Biochemist: One tyrosine on the helical face of our target, a hemerythrin from unclassified Spirochaetota, meets both chains of an antibody Fv.

The target sequence is: MEWESRLTIGVKQFDEHHKELIRIISELKESMHNGENHVYIKNLLFELVSYTKYHFTAEERMMEKHNYQLFKEHKLEHQKLTEQVELFLDKYSAGKSDLDDQIFEFLKKWLFEHILETDKKMGEYLRVRGVI

The starting Fv is: VH: QVQLQESGPGLVKPSETLSLTCSVSGGFDRYQFWTWIRQPPGKGLEWVGYINLNGDANYNPSLKSRITISVAPSKNHFSLELTSMTAADTAVYYCARGQNYAGPTIDYWGQGTLVTVSS VL: DIVMTQSPVSLPVTPGEPASISCNSSQSLVRRFGRNLLDWYLQKPGQSPKLMIYLASNQNFGVPDRFSGSGSGTDFTLKISRVEAEDVGVYYCMQSYHQPPTFGPGTRVDIK

Predicted structure:
């Protein structure tokens, strides 16, 4: 899973966050396919959750600072996505040792759709207000 | 917003145990590293240790035999016990939050509390 | 322990001019997928340290665009494109690749 230029929303800090999320998901996929141990995979999932929350909080603060009209709807999407990733981590931490490719397709779809639809609207709003 | 505040004695006698508490506003997240860092006066920073809510603790090997870090999520506190204090342990002690960004990145720091070891 | 070094020890600067601080580690800090476990902190006079740059090059949220980080492996650089008076303080790098996390000795940035 690699960065694609179509994912650019035009807010530099958030574009860098999106690139980092892609790196974490790619490492998770490779590590699962290479048979890395349970502790290693669990730590990658913790990293994914932690970075996701950091990124969503940063977007929410910026949206709130600039009175973005779709802030509540966007934040609700963040909450749903975070809950889905946390449930996934909980299943893995509770002793389910395997993840399959369907989960990585979910994470890819989850991230790409959020960026291409929801974050792009936010990016356009923020750029007009001088956030680059 | 997470805010952290250290509390405990500012003066400790040699050979006694230091006990510090960090109050955390904004609650505890299970994915983060609740961390202690210290800075001797006029000197650099030294990582002391951390704990997460899963009970995974990691201590600086140079201090490991003297450290206990614990967490009380229901009280919004985590704490440091450091035994057998000497003058070399005089420092500003910071509690901090480590984010899990491939490794512990310290994103919030308390204001620090000076602990002096003197007879 | 991974030994961190920084240069220069002290860096007097003129407001509006660029500044550059080097950090060097005794071992490579690069993890798979090009992630370097190197962070930068600023401790302003009388204050606690604050996170500036994480994973070698990522600005922490709220950090001004004039701050940038670069480097890979064992050699890292923090740059300030145009120094302002509020940028005065001690800059520390920290590695978290190997336990225990270790800090560099600091670089003092001060106005001439």
């Amino acid at each position: 899973m690699e960065w694609e230029s179509r994912l650019t929303i035009g807010v530099k800090q958030f574009d860098e966050h999106h690139k980092e999320l892609i790196r974490i998901i790619s490492e998770l996929k490779e590590s699962m396919h290479n048979g890395e141990n349970h502790v290693y995979i669990k730590n990658l999932l913790f990293e994914l959750v932690s970075y996701t929350k950091y990124h969503f909080t940063a977007e929410e603060r910026m949206m709130e600072k600039h009175n973005y009209q779709l802030f509540k709807e966007h934040k609700l999407e963040h909450q749903k996505l975070t809950e889905q990733v946390e449930l996934f981590l909980d299943k893995y931490s509770a002793g389910k040792s395997d993840l399959d490719d369907q989960i990585f397709e979910f994470l890819k779809k989850w991230l790409f759709e959020h960026i291409l639809e929801t974050d792009k609207k936010m990016g356009e709003y923020l750029r007009v207000r001088g956030v680059i | 917003q997470v805010q952290l505040q250290e509390s405990g004695p500012g003066l400790v006698k040699p050979s006694e145990t230091l006990s510090l508490t960090c109050s955390v506003s904004g609650g505890f997240d299970r994915y983060q590293f609740w961390t202690w860092i210290r800075q001797p006066p006029g000197k650099g920073l030294e990582w002391v240790g951390y704990i997460n809510l899963n009970g995974d603790a990691n201590y600086n090997p140079s201090l490991k035999s003297r450290i206990t870090i614990s967490v009380a999520p229901s009280k919004n506190h985590f704490s440091l016990e450091l035994t057998s204090m000497t003058a070399a342990d005089t420092a500003v002690y910071y509690c901090a939050r480590g984010q899990n960004y491939a490794g512990p990145t310290i994103d919030y720091w308390g204001q620090g509390t000076l602990v002096t070891v003197s007879s | 322990d991974i030994v961190m070094t920084q240069s220069p020890v002290s860096l007097p600067v003129t407001p509006g001019e660029p500044a550059s601080i080097s950090c060097n580690s005794s071992q490579s800090l690069v993890r798979r997928f090009g992630r370097n476990l190197l962070d930068w902190y600023l401790q302003k006079p009388g204050q606690s340290p604050k996170l500036m740059i994480y994973l070698a090059s990522n600005q922490n949220f709220g950090v001004p665009d004039r701050f940038s980080g670069s480097g890979s492996g064992t050699d890292f650089t923090l740059k300030i494109s145009r120094v302002e008076a509020e940028d005065v303080g001690v800059y520390y790098c920290m590695q978290s690749y190997h336990q225990p996390p270790t800090f560099g000795p600091g670089t003092r940035v001060d106005i001439k």

Structural biologist: That is target Tyr54. Every structure and binding outcome we discuss is computed, not measured. HC and LC mark the antibody's heavy and light chains, each numbered sequentially; residues without either label belong to the target.

Biochemist: LC R35L replaces an arginine that forms salt bridges with Glu20, Glu27 and Glu47. In the model, does it tighten or loosen the complex?

Structural biologist: Neither; predicted binding is about the same, so the starting design remains the parent on which we build. The leucine lies against Tyr51 and Tyr54 in a different pose, where packing may offset the lost bridges.

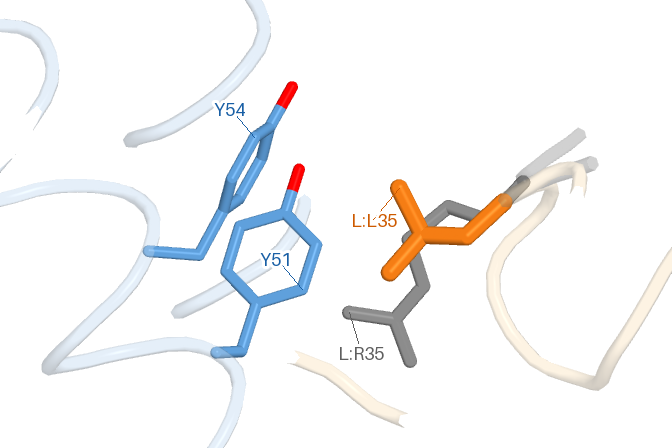
LC R35L near target Tyr51 and Tyr54 (blue), with the old side chain gray, the new one orange and the old binder laid onto the new pose. Here and below, any dashes link polar atoms that lie close in one sampled model; the text goes by what most predictions agree on, which may be fewer bonds.

Biochemist: In CDR-H3, HC Asn100 rests against Phe46 and Glu47. Does HC N100Y help or hurt?

Structural biologist: It helps, by prediction, and this design becomes the parent. The tyrosine touches Glu47 and makes a backbone hydrogen bond to Ser50, while HC Gln1 loses its bond to Arg61. A ring may fill this spot better.

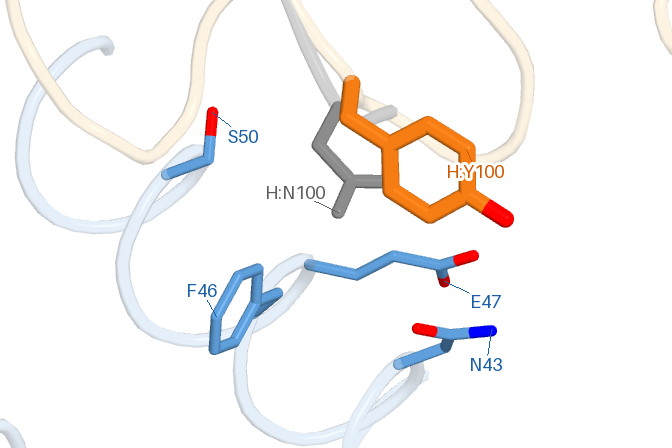
HC N100Y beside target Asn43, Phe46, Glu47 and Ser50.

Biochemist: HC Asp29, in CDR-H1, forms a salt bridge with Lys53. What is the expected outcome of HC D29Q?

Structural biologist: Probably greatly diminished binding, so the parent stays. The model cannot place this antibody reliably. A neutral amide cannot replace the charge pairing, which may anchor the loop.

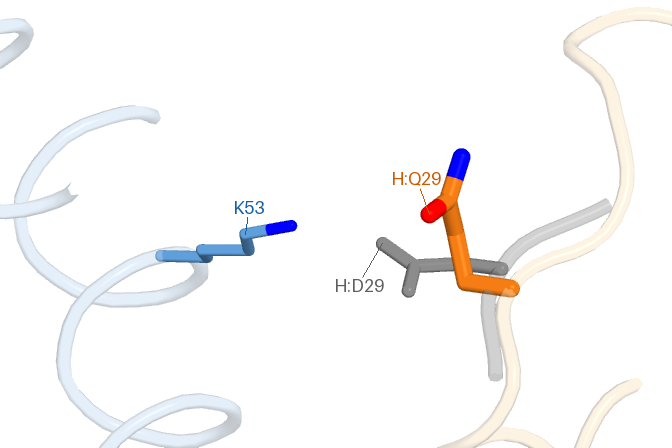
HC D29Q near target Lys53, with the variant laid onto the parent's pose.

Biochemist: HC D29R reverses that charge, and HC Y108Q replaces a tyrosine hydrogen-bonded to Arg61. Could the pair boost binding?

Structural biologist: No, predicted binding falls sharply, again without a dependable pose. Repulsion from Lys53 is plausible, though either edit could contribute.

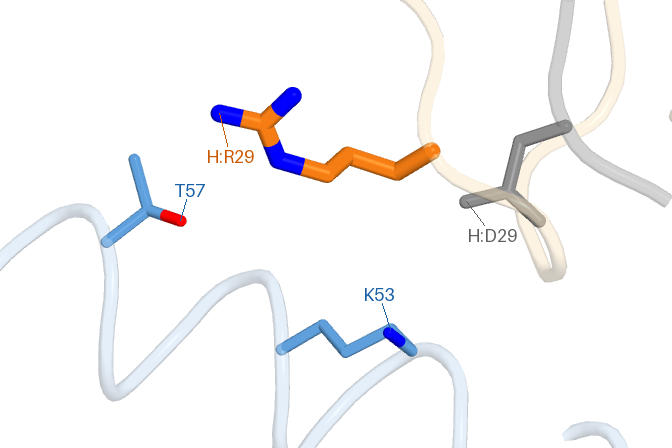
HC D29R near target Lys53 and Thr57.

Biochemist: HC Y101F alters a ring lying against Tyr51 and Tyr54. With it, LC R32K replaces a CDR-L1 arginine bridging to Glu27 and Glu36 and hydrogen-bonding to Tyr40. Does the modelled complex tighten or loosen?

Structural biologist: It tightens greatly in the model, and both edits join the parent. The phenylalanine keeps both tyrosine contacts, while the lysine pairs with Glu36 and leans on Tyr40. Shedding a hydroxyl may make the ring easier to bury, but the contacts don't explain the gain, and neither edit can be credited alone.

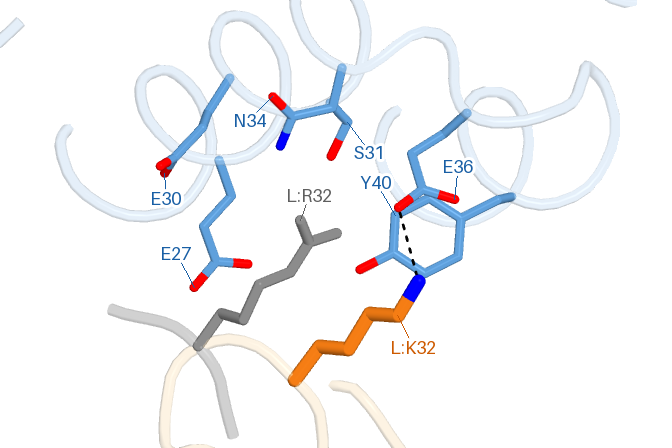
LC R32K among target Glu27, Glu36 and Tyr40.

Biochemist: HC Tyr31 nestles among Phe46, Val49, Lys53, Glu86 and Leu89. Does HC Y31E help or hurt?

Structural biologist: It hurts predicted binding. The glutamate gains a salt bridge to Lys53 but loses Leu89 and sits near Glu86. That like charge and the partly greasy surroundings probably suit an acid poorly.

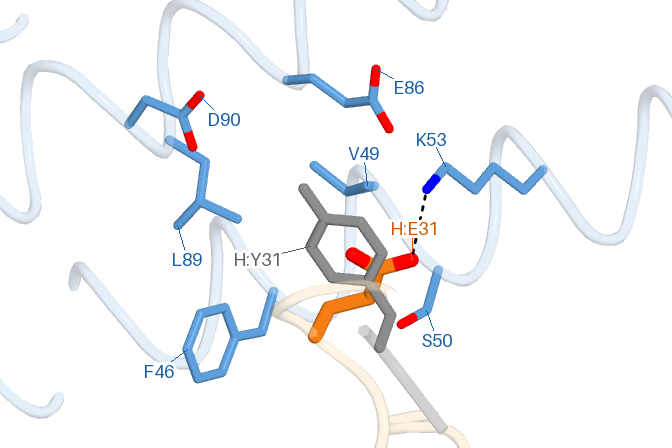
HC Y31E amid target Phe46, Val49, Lys53, Glu86 and Leu89.

Biochemist: HC Gln99 only grazes Ser50 and Tyr54. LC Phe61, in CDR-L2, contacts Gln13, Phe14, His17, Ala58 and Met62. What should we expect from HC Q99E with LC F61Y?

Structural biologist: Probably diminished binding. The glutamate finds no stable partner. The tyrosine retains a backbone bond to Tyr54 but packs only against Ala58 and Arg61. Its hydroxyl may fit the pocket badly, though the edits aren't separated.

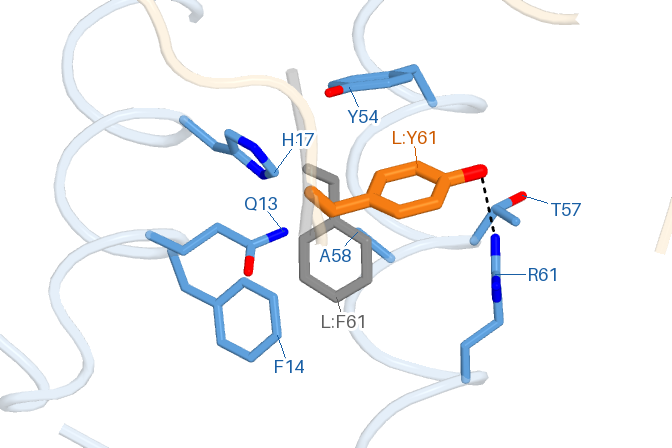
LC F61Y near target Gln13, Phe14, His17, Ala58 and Arg61.

Biochemist: LC Lys32 meets Glu36 and Tyr40, while LC Phe33 covers Glu27 and Glu30 and bonds to Arg23 through its backbone. Could LC K32R with LC F33G boost binding?

Structural biologist: No, predicted binding stays about level, and the parent stands. The arginine keeps the lysine's partners, and the glycine merely brushes Arg23 and Glu27. The ring seems dispensable here, although new HC contacts with Ser50 may compensate.

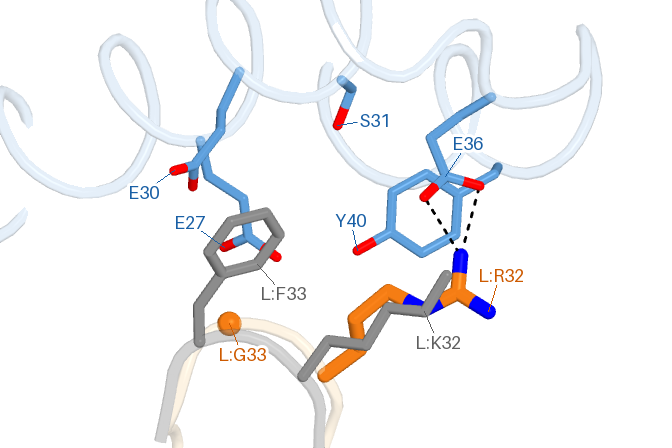
LC F33G and LC K32R beside target Glu27, Glu30, Glu36 and Tyr40.

Biochemist: HC F101V removes the ring facing Tyr51 and Tyr54, and LC F33Y extends the one over Glu27 and Glu30. Is the modelled complex tighter or looser?

Structural biologist: Looser, as computed. The valine reaches only Tyr51; the new tyrosine touches Glu27 and Tyr40 and hydrogen-bonds to Asn34 and Glu36. Lost packing against Tyr54 may outweigh those bonds, but either edit could be responsible.

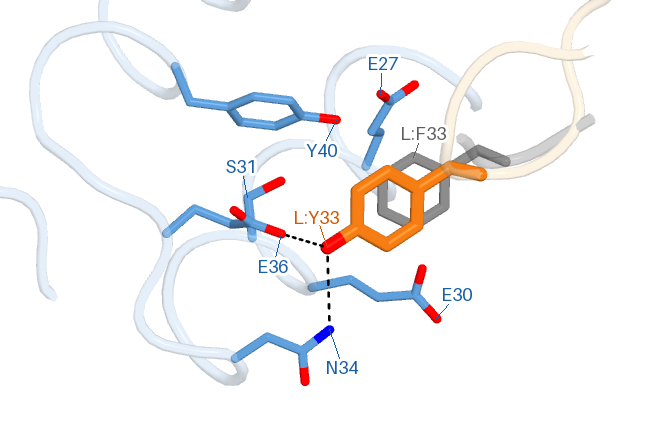
LC F33Y near target Glu27, Asn34, Glu36 and Tyr40.

Biochemist: LC Asn60 hydrogen-bonds to target Tyr54. Does LC N60R help or hurt?

Structural biologist: It hurts in the prediction. The arginine only skims Gln13 and Tyr54, and is probably too long to reproduce that bond.

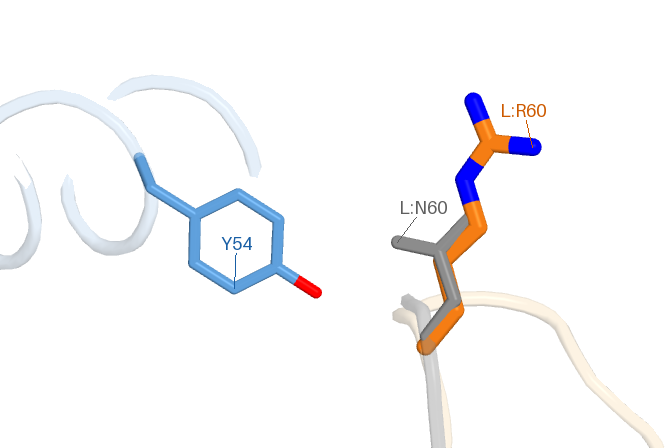
LC N60R beside target Tyr54.

Biochemist: And the expected outcome of LC N60S, which puts a small side chain at that same Tyr54 contact?

Structural biologist: Probably diminished binding too. The serine makes a backbone bond to Gln13 but misses Tyr54. Both a longer and a shorter residue lose that bond, suggesting that asparagine's reach matters.

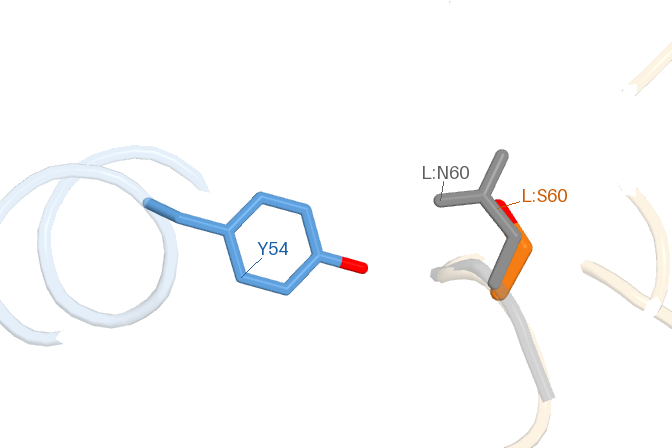
LC N60S beside target Tyr54.

Biochemist: HC Y31S trims the ring spanning Phe46, Val49, Lys53, Glu86 and Leu89, while HC Y100W enlarges the one now against Phe46 and Glu47. Could they boost binding?

Structural biologist: No, they are predicted to reduce it. The tryptophan keeps both partners, but the serine gives up Phe46, Glu86 and Leu89, and HC Tyr108 loses its bond to Arg61. I suspect the missing ring, given HC Y31E, without clearing the tryptophan.

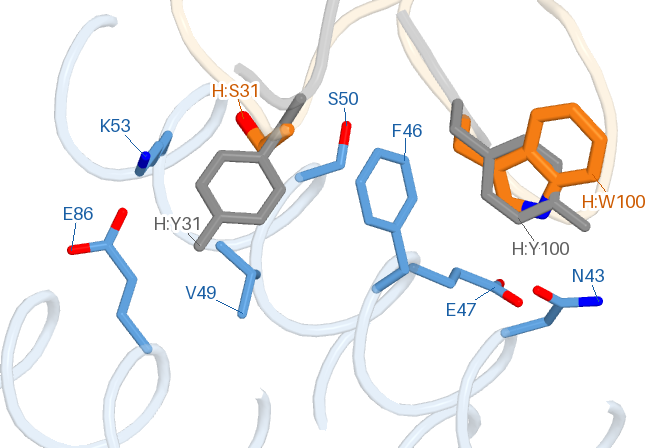
HC Y31S and HC Y100W near target Phe46, Glu47, Val49, Ser50 and Lys53.

Biochemist: HC D29G removes the acid paired with Lys53, alongside LC F61Y in the pocket by Phe14 and Met62. Do they tighten or loosen the modelled complex?

Structural biologist: They loosen it greatly in the model. The glycine holds no lasting contact, the tyrosine again shifts to Ala58 and Arg61, and three LC hydrogen bonds to Gln13 disappear. Disturbing both ends of the interface may compound the cost.

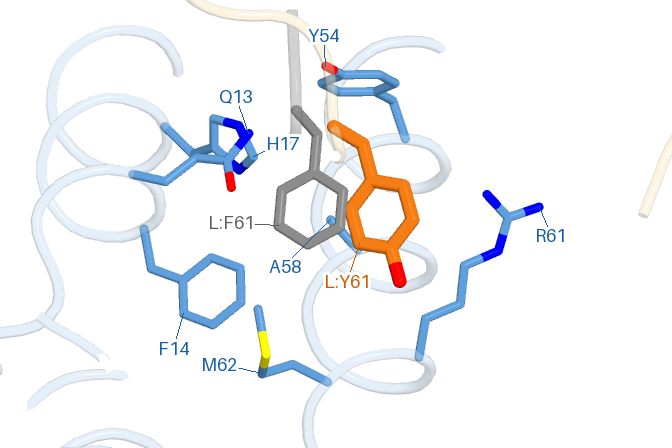
LC F61Y among target Gln13, Phe14, Ala58, Arg61 and Met62.

Biochemist: HC Y100H changes the ring against Phe46 and Glu47, and LC F61V shrinks the residue in the Phe14 pocket. Do they help or hurt?

Structural biologist: Neither, by prediction, so the parent is kept. The histidine touches Phe46. The valine loses the pocket contacts but packs against Tyr54 and keeps the backbone bond to it. Filling that pocket is apparently not essential, at least in this pairing.

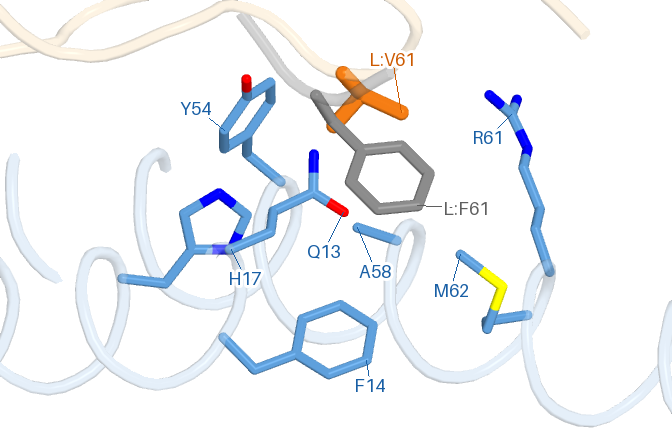
LC F61V near target Phe14, His17, Tyr54, Ala58 and Met62.

Biochemist: The antibody's own LC Tyr54, a framework residue, hydrogen-bonds to target Tyr51 and lies against both target tyrosines, Tyr51 and Tyr54. What is expected of LC Y54N with LC F61L, again in the Phe14 pocket?

Structural biologist: Probably much weaker binding. The asparagine scarcely reaches target Tyr54. The leucine touches only Ala58 and lacks the backbone bond, and three bonds to Gln13 go. Since valine is tolerated at LC position 61, I suspect the lost hold on the target's tyrosines more than the emptied pocket.

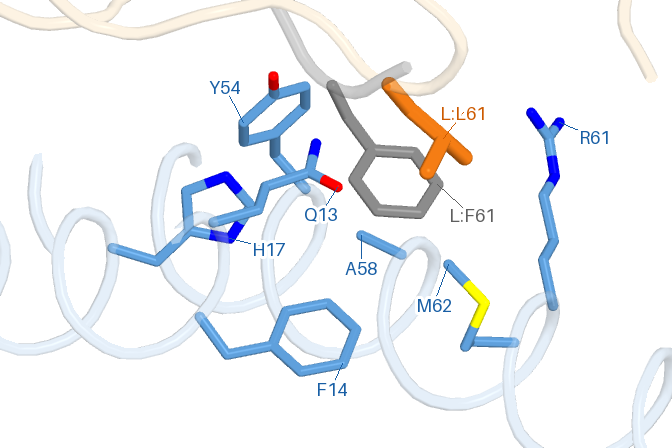
LC F61L near target Gln13, Phe14, Tyr54 and Ala58.

Biochemist: LC R35T replaces the arginine bridging Glu20, Glu27 and Glu47, and LC Y54S replaces that same ring on the tyrosine pair. Could they boost binding?

Structural biologist: No, predicted binding drops steeply. The threonine hydrogen-bonds to Arg23, the salt bridges vanish, and the serine has no consistent contact. Both designs lacking LC Tyr54 fare badly, which implicates it, though neither isolates it.

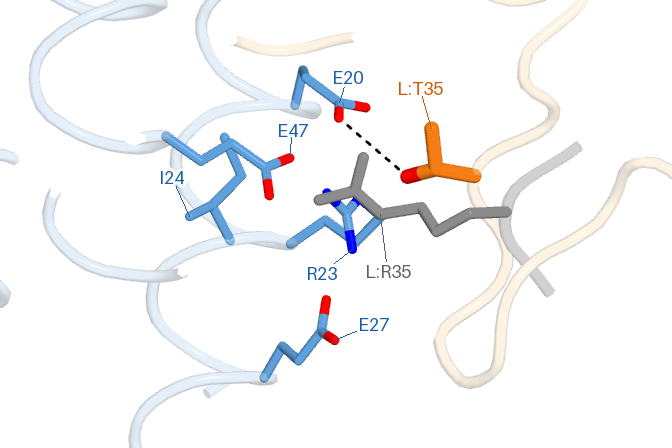
LC R35T among target Glu20, Arg23, Ile24, Glu27 and Glu47.

Biochemist: Which design comes out best overall?

Structural biologist: The one carrying HC N100Y, HC Y101F and LC R32K. It is predicted to bind far better than the start, with a confidently modelled interface.

Its sequence is: VH: QVQLQESGPGLVKPSETLSLTCSVSGGFDRYQFWTWIRQPPGKGLEWVGYINLNGDANYNPSLKSRITISVAPSKNHFSLELTSMTAADTAVYYCARGQYFAGPTIDYWGQGTLVTVSS VL: DIVMTQSPVSLPVTPGEPASISCNSSQSLVRKFGRNLLDWYLQKPGQSPKLMIYLASNQNFGVPDRFSGSGSGTDFTLKISRVEAEDVGVYYCMQSYHQPPTFGPGTRVDIK

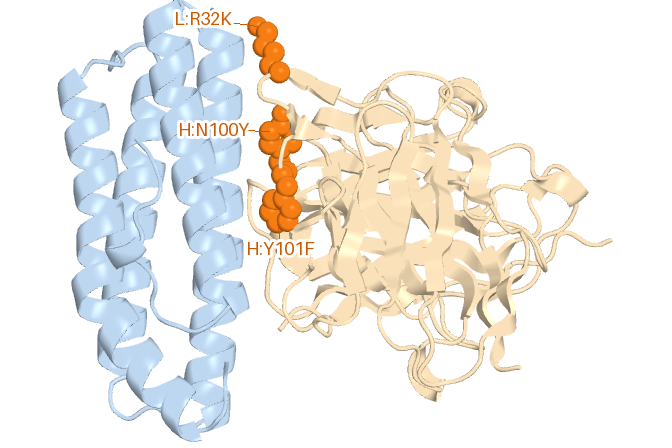
The whole final complex, with the target pale blue, the binder pale orange and the side chains that differ from the start as orange spheres.

Biochemist: So what does this target want from a binder?

Structural biologist: The predictions favor surrounding target Tyr51 and Tyr54 with the rings of HC Phe101 and LC Tyr54, plus a hydrogen bond from LC Asn60. They favor an acid at HC position 29 facing Lys53, and aromatic residues at HC positions 31 and 100 around Phe46. Basic residues at LC positions 32 and 35 complement the glutamates, although leucine at 35 does about as well in the starting design, in another pose.

LC position 33 appears able to do without its ring, and LC position 61 takes phenylalanine or, in one pairing, valine; tyrosine at either appears only in designs predicted to be weaker. Above all, the predictions argue against removing the charge of HC Asp29, replacing HC Tyr31 with something small or acidic, changing LC Asn60, or stripping away the rings that meet the target's tyrosine pair.